# Interface substitutions in a nanobody designed against a phenazine biosynthesis-like protein

The target is a phenazine biosynthesis-like domain-containing protein from Rhabditomorpha. Its site combines helical residues, including I80, K81 and L84, with a strand bearing F125 and loops around N77 and P127–E133.

Target sequence: MDFPQYEVTSVEMGGLWDPKGAEIFPRFDAPPFLRDLIRELVPDAINVEDVAYAAKAKKLIVVIDKKTTKFELAQLNGDIKGLLRIHPEGDFVRGIIICLAPEDAYAQGFMDSEQRTYDYACRYFAPWVGIDEDAATGSAQCAMAPYFSKTLGKELLYSFQNYPGRGAQFSIIMSDDGRLKMIGKAMTIVRGSIFLDEDVKFF

Starting nanobody (VHH): QLQLVESGGGLVQAGGSLRLSCTASGSADDMGWFRQGPGKEREFVAVISVSDGETYYVDSVKGRFTISRDNAKNTLYLQMNSLKSEDTAVYYCAAYVVYSMGHAWYWGKGTRVTVSS

Backbone model:
């Protein structure tokens, strides 16, 4: 399938451990509440390496410690009441992507059943629209792939999105025309999400 | 599988009141109300924490709407006062459940609220 690459900006804030996006993407000063949102999802024990923003989709990209294991990523327990308290309108941020490019994907458990390692992995939180993690898979990749393509220097990417059950994996091909292709099991899960009752749709 | 059944929607004149109810078949970490107006995306209205009873509201309903829960009946309520035409929507009961390996949202089928001017 063929998808847009979203434009990504680098979010300016203090306390970032490896803000690779700051050398690549246009920068802007973060609204103060973005730091508070991140603190609700990412425990203090996990360093935040970088923050970016895809304005078209209103997605906040939060890159966490590259040493985080697959198990630790899966254990992130979003405090959605805190997110709704801090940003009740959801008019600036509609979804938060917690992601990483693993330092040692094999040792950290970021591999498929054939032991092919992922380039990056994520969780997704969107209490403002109340959707399951798997329902926004395509749009999250449209934001993450431009970020990781540039920061990893790769045009061919293999990604994992964690959610209850098996999650999904994607092969992503970047094009220099501003498009990308997504190939893999993500297509089956996206089709399942598309079959949801229209009365129970994304916001 | 958590099931949610809403009731209490209807037609009401502006300035009036309605009380929505939602019966849940099981436990959740948070419960809340969302609404979808004509031609709009579904939006957050109110949430209550099951464990500590803390509540949060979207700004447009603060002071007019009250979310509450009856633990004994496992029933969620939304008391809507001083209703405005902008409050016209299908209202959905929602439950947020945290699992060891992620989270899930559960939804009722919705109850329609129409506020006439």
């Amino acid at each position: 399938m063929d998808f847009p690459q979203y434009e990504v900006t680098s979010v300016e804030m203090g306390g970032l451990w490896d803000p690779k996006g700051a050398e690549i993407f246009p920068r802007f000063d973060a609204p103060p509440f973005l730091r508070d949102l991140i603190r609700e999802l990412v425990p203090d024990a996990i360093n935040v390496e970088d923050v970016a923003y895809a304005a078209k989709a209103k997605k906040l990209i939060v890159v966490i410690d590259k040493k985080t294991t697959k198990f630790e990523l899966a254990q992130l327990n979003g405090d959605i009441k805190g997110l709704l308290r801090i940003h009740p309108e959801g008019d600036f941020v509609r979804g938060i992507i917690i992601c990483l490019a693993p330092e040692d994907a094999y040792a950290q458990g970021f591999m498929d059943s054939e032991q092919r390692t992922y380039d990056y992995a994520c969780r997704y939180f969107a209490p403002w629209v109340g959707i399951d993690e798997d329902a926004a898979t395509g749009s999250a990749q449209c934001a993450m792939a431009p970020y990781f393509s540039k920061t990893l220097g790769k045009e061919l990417l293999y990604s994992f999105q964690n959610y209850p059950g098996r999650g999904a994996q994607f092969s992503i091909i970047m094009s220099d025309d501003g498009r990308l292709k997504m190939i893999g099991k993500a297509m089956t899960i996206v089709r399942g999400s598309i079959f949801l009752d229209e009365d129970v749709k994304f916001f | 599988q958590l099931q949610l059944v809403e009731s209490g929607g209807g037609l009401v004149q502006a300035g009036g009141s309605l009380r929505l109810s939602c019966t849940a078949s099981g436990s959740a970490d948070d419960m809340g109300w969302f609404r979808q107006g004509p031609g709009k995306e579904r939006e957050f209205v109110a949430v209550i924490s099951v464990s500590d009873g803390e509540t949060y509201y979207v700004d447009s309903v603060k002071g007019r709407f009250t979310i509450s829960r009856d633990n004994a009946k496992n029933t969620l309520y939304l008391q809507m006062n001083s209703l405005k035409s902008e409050d016209t929507a299908v209202y959905y009961c929602a439950a947020y459940v945290v699992y060891s390996m992620g989270h899930a949202w559960y939804w009722g089928k919705g109850t329609r609220v129409t506020v006439s001017s």

All structures and binding effects described here are computed, not measured. Numbering is sequential along each chain and follows no antibody scheme. Each variant is built on and compared with the baseline, the best design so far.

## 1. W105→M

W105→M is predicted to weaken binding. The binder's tryptophan lies against target I80, P127, G130 and D132, with a backbone hydrogen bond to D132. The methionine variant cannot be placed reliably, suggesting that a flexible chain is a poor replacement for the broad ring bridging helix and loop.

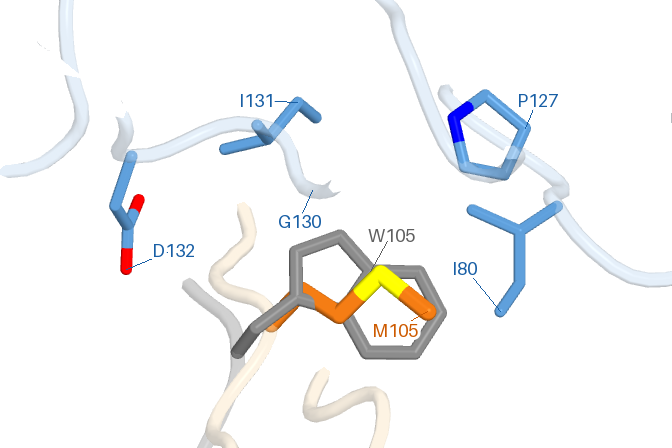
W105→M, with the old side chain in gray, the new in orange, and target I80, P127, G130, I131 and D132 in blue. These views use one predicted model apiece and draw its polar contacts as dashes; the text goes by what most predictions agree on, which may be fewer bonds.

## 2. Y96→I

With Y96→I, predicted affinity is much higher, and this variant becomes the baseline. Isoleucine keeps the contact with target I80 but gives up tyrosine's hydrogen bond to the G78 backbone. Elsewhere, binder D30 leaves target I80 for a salt bridge with K81, and binder Y99 gains a backbone hydrogen bond to target N77. The benefit may come from this rearrangement around the smaller side chain.

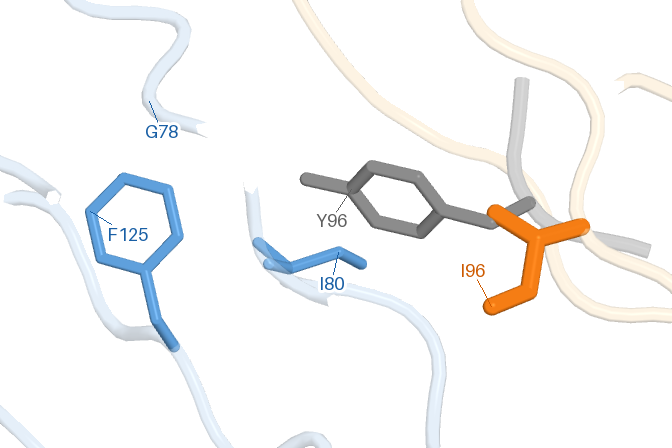
Y96→I beside target G78, I80 and F125.

## 3. D30→G/Y56→S/S100→T

D30→G/Y56→S/S100→T is far inferior by the score. In the baseline, binder D30 pairs with target K81, binder Y56 rests on target R85, and binder S100 only grazes target N77. No dependable binding arrangement emerges for the variant. Losing the charge and the ring is a plausible cause, but the effects cannot be separated.

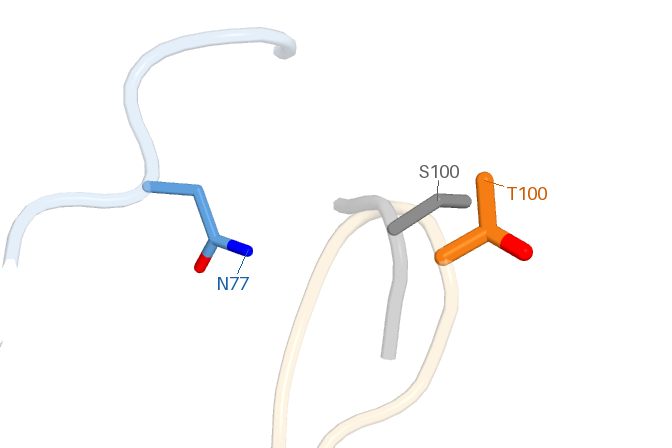
S100→T near target N77, with the variant superimposed on the baseline pose.

## 4. M101→L/H103→A

M101→L/H103→A is predicted to weaken binding greatly. The methionine sits against target F71, A74 and Q75, while the histidine touches target I80 and hydrogen-bonds to N77 and the G78 backbone. The variant's position is uncertain. Alanine lacks histidine's polar groups, and branched leucine may fit less well than methionine, so either could contribute.

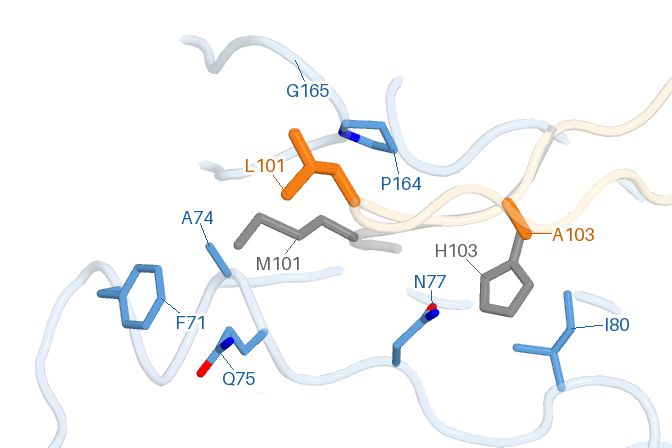
M101→L/H103→A overlaid on the baseline pose, near target F71, A74, Q75, N77 and I80.

## 5. S49→Y/W105→S

Predicted affinity is much lower for S49→Y/W105→S. Binder S49 adjoins target K81, where tyrosine may be too bulky, and serine at 105 is unlikely to span target I80 and the P127–D132 loop as tryptophan does. The modelled complex is too uncertain to assign new contacts, as it is when W105 alone is replaced.

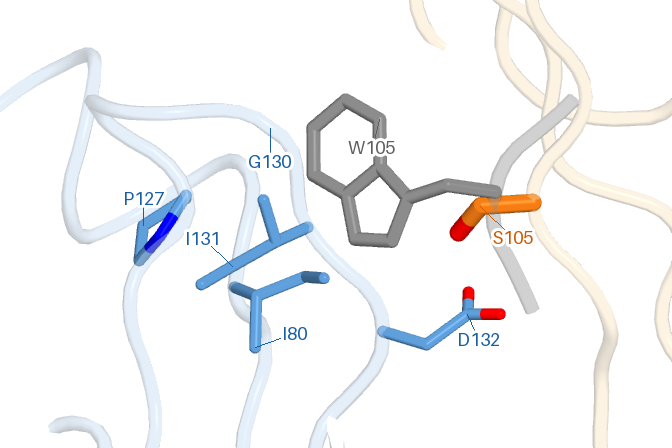
W105→S placed on the baseline pose, among target I80, P127, G130, I131 and D132.

## 6. S49→G/V98→K

S49→G/V98→K is predicted to strengthen binding, and both substitutions are carried forward. Valine scarcely reaches target N77, whereas the longer lysine lies against it and hydrogen-bonds to its backbone. Glycine largely withdraws from target K81, which now meets binder V47 and Y56 and forms a salt bridge with binder D52. Lysine's reach, the extra room around K81, or both may explain the gain.

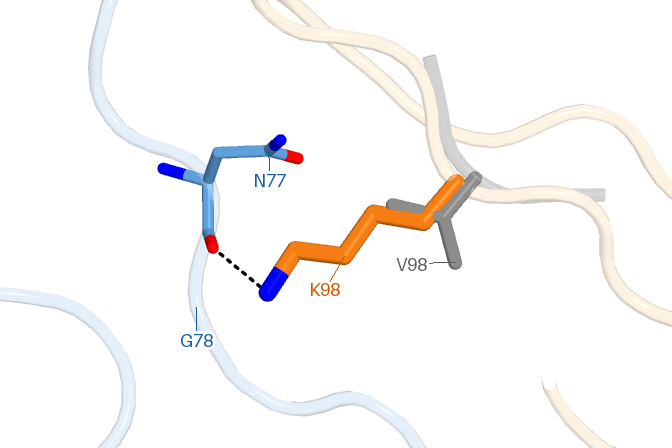
V98→K beside target N77 and G78.

## 7. D30→Y/H103→Q

By the score, D30→Y/H103→Q is far inferior. Tyrosine replaces a like-charge approach to target D79 with a hydrogen bond, which looks favorable. Glutamine, however, keeps histidine's contacts with target G78 and I80 but not those with N77, and binder K98 and G102 also lose interactions with N77. A looser hold on this loop may outweigh any gain at position 30.

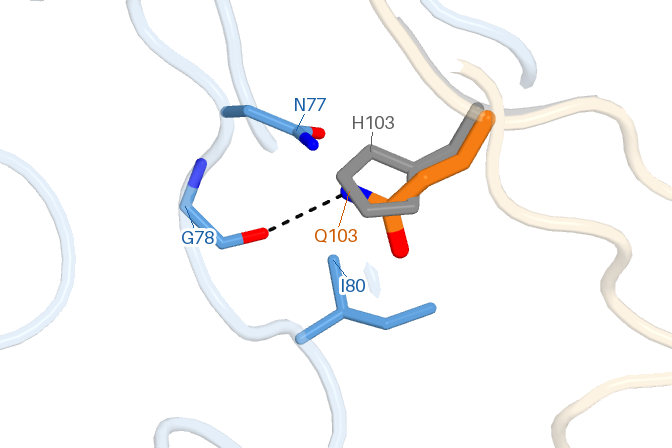
H103→Q with target N77, G78 and I80.

## 8. Y56→M/M101→W/A104→K

For Y56→M/M101→W/A104→K, predicted affinity is lower. Methionine preserves tyrosine's contacts with target K81 and R85, and lysine adds a salt bridge to target D132. Tryptophan at 101 meets target P164 instead of F71, A74 and Q75, and binder G102 loses its backbone hydrogen bond to target N77. Leaving that helical patch may cost more than the new contacts return.

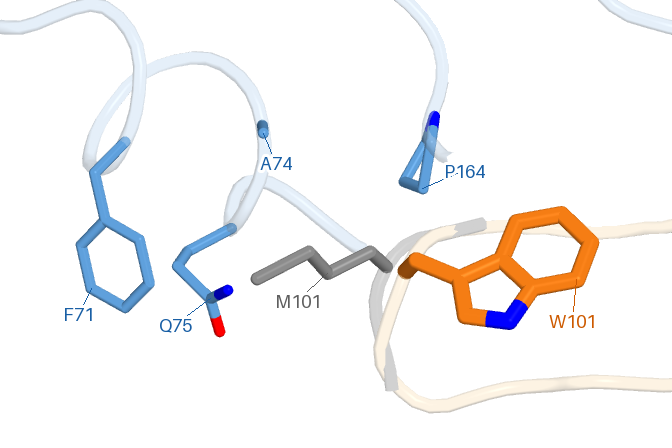
M101→W with target F71, A74, Q75 and P164.

## 9. Y56→Q

Y56→Q alone is predicted to weaken binding. Tyrosine lies against both target K81 and R85, while glutamine retains only R85, and binder F44 loses contact with target P88. In this baseline, the ring probably covers the hydrocarbon portions of the basic side chains better.

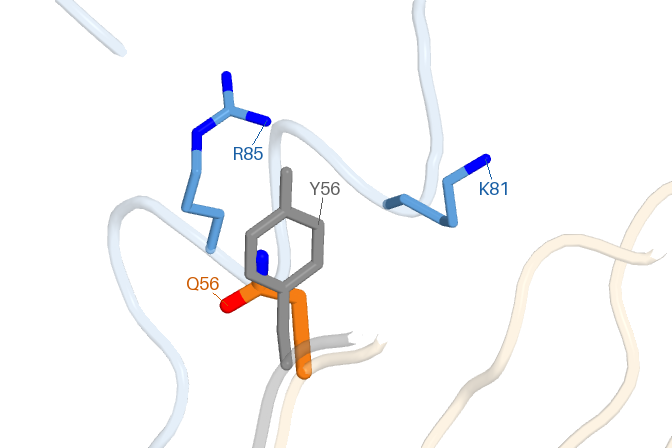
Y56→Q beside target K81 and R85.

## 10. Y99→P

Predicted affinity is far lower after Y99→P. The backbone hydrogen bond from position 99 to target N77 disappears, as do those linking binder G102 and H103 to the same residue. Proline has no amide hydrogen and restricts backbone geometry, so it probably distorts this binder loop.

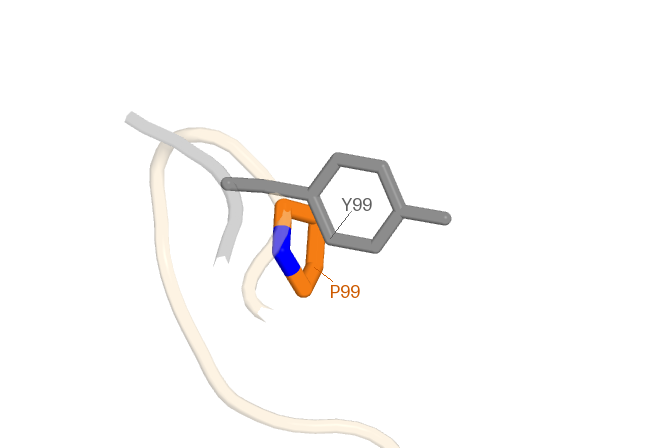
Y99→P, with no target residue near enough to be shown.

## 11. Y56→Q/I96→Y/H103→E

Y56→Q/I96→Y/H103→E is superior by the score and becomes the baseline. Glutamate trades histidine's contacts with target N77, G78 and I80 for a salt bridge to R123. Glutamine lies against target L84 and R85, tyrosine at 96 stays on target I80, and binder F34 gains contacts with target P127 and V129.

Earlier single substitutions favor tyrosine at 56 and isoleucine at 96, which makes the new charge pair an attractive explanation. However, H103→E is not tested alone, and the other residues may behave differently alongside it.

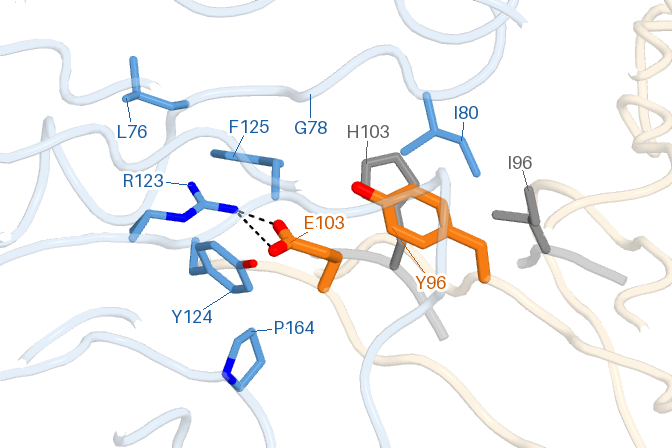
H103→E and I96→Y near target G78, I80, R123 and F125.

## 12. E54→Q/Y96→F/Y106→N

E54→Q/Y96→F/Y106→N is predicted to weaken binding sharply. Neutral glutamine at 54 loosens the contact with target K81, phenylalanine remains on target I80, and asparagine loses a marginal contact with target E133. Binder K98 also loses its hydrogen bond to target N77, and binder W107 its packing against target I131. Reduced charge attraction may contribute, but these modest changes do not clearly explain so large a drop.

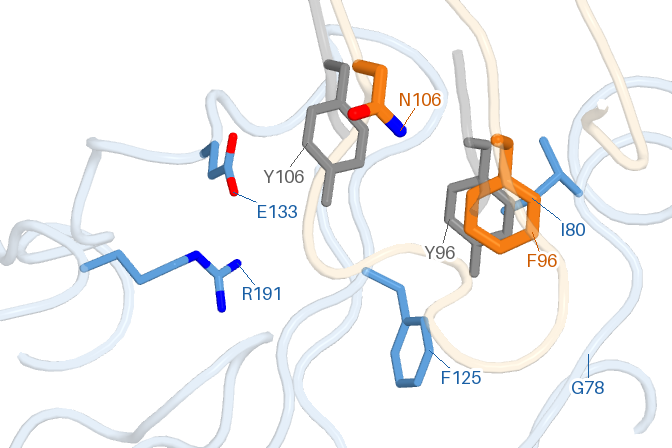
Y96→F and Y106→N with target G78, I80, F125, E133 and R191.

## 13. Y99→I

Y99→I leaves predicted affinity about unchanged and is not retained. In this baseline, tyrosine has no persistent contact with the target. Isoleucine reaches target P164, and binder R42 gains a hydrogen bond to the target G130 backbone, without evident net benefit. The contrast with proline suggests that backbone geometry matters more here than the ring.

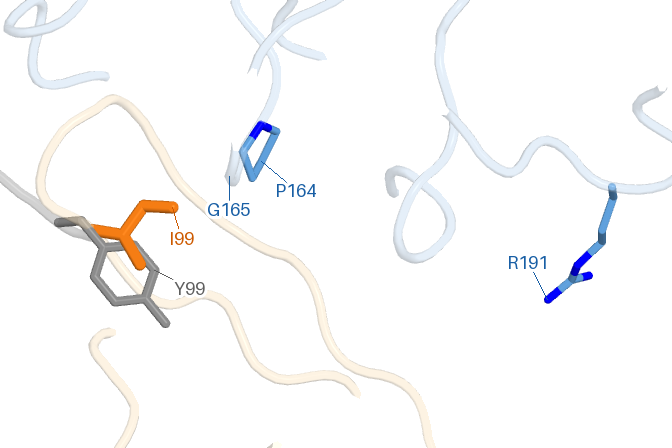
Y99→I near target P164, G165 and R191.

## 14. K98→Y/M101→G

The variant K98→Y/M101→G is greatly inferior by the score. It removes the lysine that hydrogen-bonds to target N77 and the G78 backbone, together with the methionine covering target F71 and A74. No trustworthy model of the complex results, and either loss could be responsible.

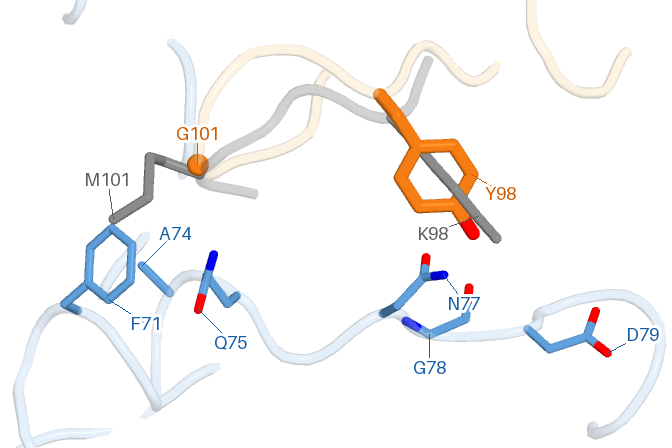
K98→Y/M101→G superimposed on the baseline pose, near target F71, A74, N77 and G78.

## 15. S100→W/A104→Y

With S100→W/A104→Y, predicted affinity is much lower. The small residues only brush the target, whereas tryptophan rests on target F71 and tyrosine on target P164. Meanwhile, binder M101 loses F71, binder G102 loses its backbone hydrogen bond with target A74, and binder W107 no longer lies against target I131. The added bulk appears to displace more useful interactions.

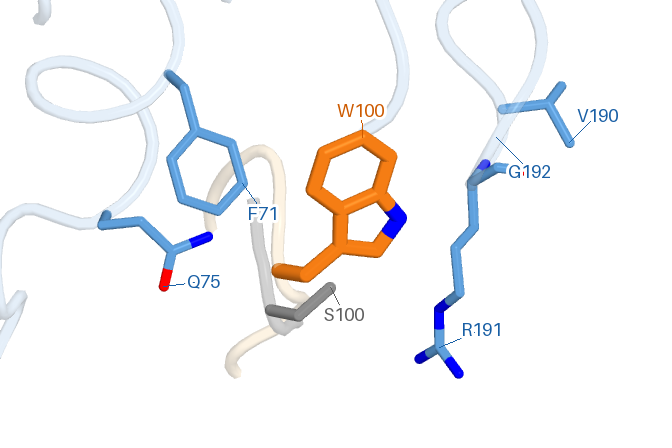
S100→W near target F71, Q75 and R191.

## The best design and the preferences of the site

Variant 11 ranks highest, with predicted affinity far higher than that of the start. It differs from the start by S49→G/Y56→Q/V98→K/H103→E, position 96 having returned to tyrosine.

Final sequence: QLQLVESGGGLVQAGGSLRLSCTASGSADDMGWFRQGPGKEREFVAVIGVSDGETQYVDSVKGRFTISRDNAKNTLYLQMNSLKSEDTAVYYCAAYVKYSMGEAWYWGKGTRVTVSS

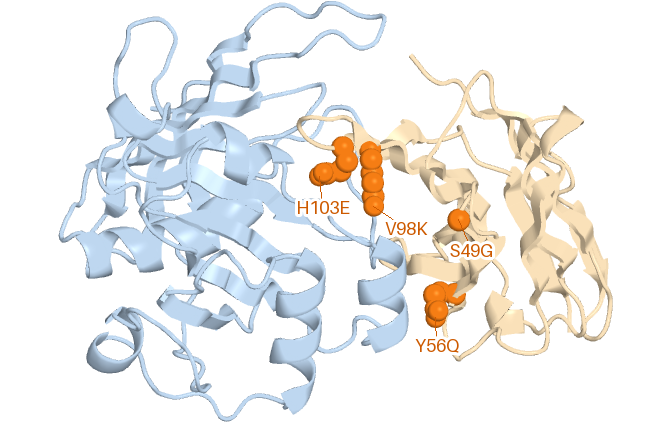
The final complex, with the target in pale blue, the binder in pale orange, and side chains that differ from the start as orange spheres.

The predictions favor a binder with aromatic side chains over target I80 and the P127–I131 loop. Binder W105 has the most direct support, and F34 and W107 join it in the confidently modelled final interface. Position 96 presents a hydrophobic surface to target I80, as isoleucine or tyrosine depending on context.

Around this core, the favored binder has a long hydrogen-bond donor at 98 for target N77 and G78, methionine at 101 for target F71 and A74, and an acid at 103 for target R123. Target K81 is met by binder D30, D52 and E54, with a small residue at 49. These preferences rest on modelled contacts and combined substitutions, so their individual weights are uncertain.

The predictions argue against shrinking binder W105 or placing proline at 99 and, less directly, against replacing M101 or adding bulky rings at 100 and 104. They generally favor preserving established interactions over adding contacts that displace them.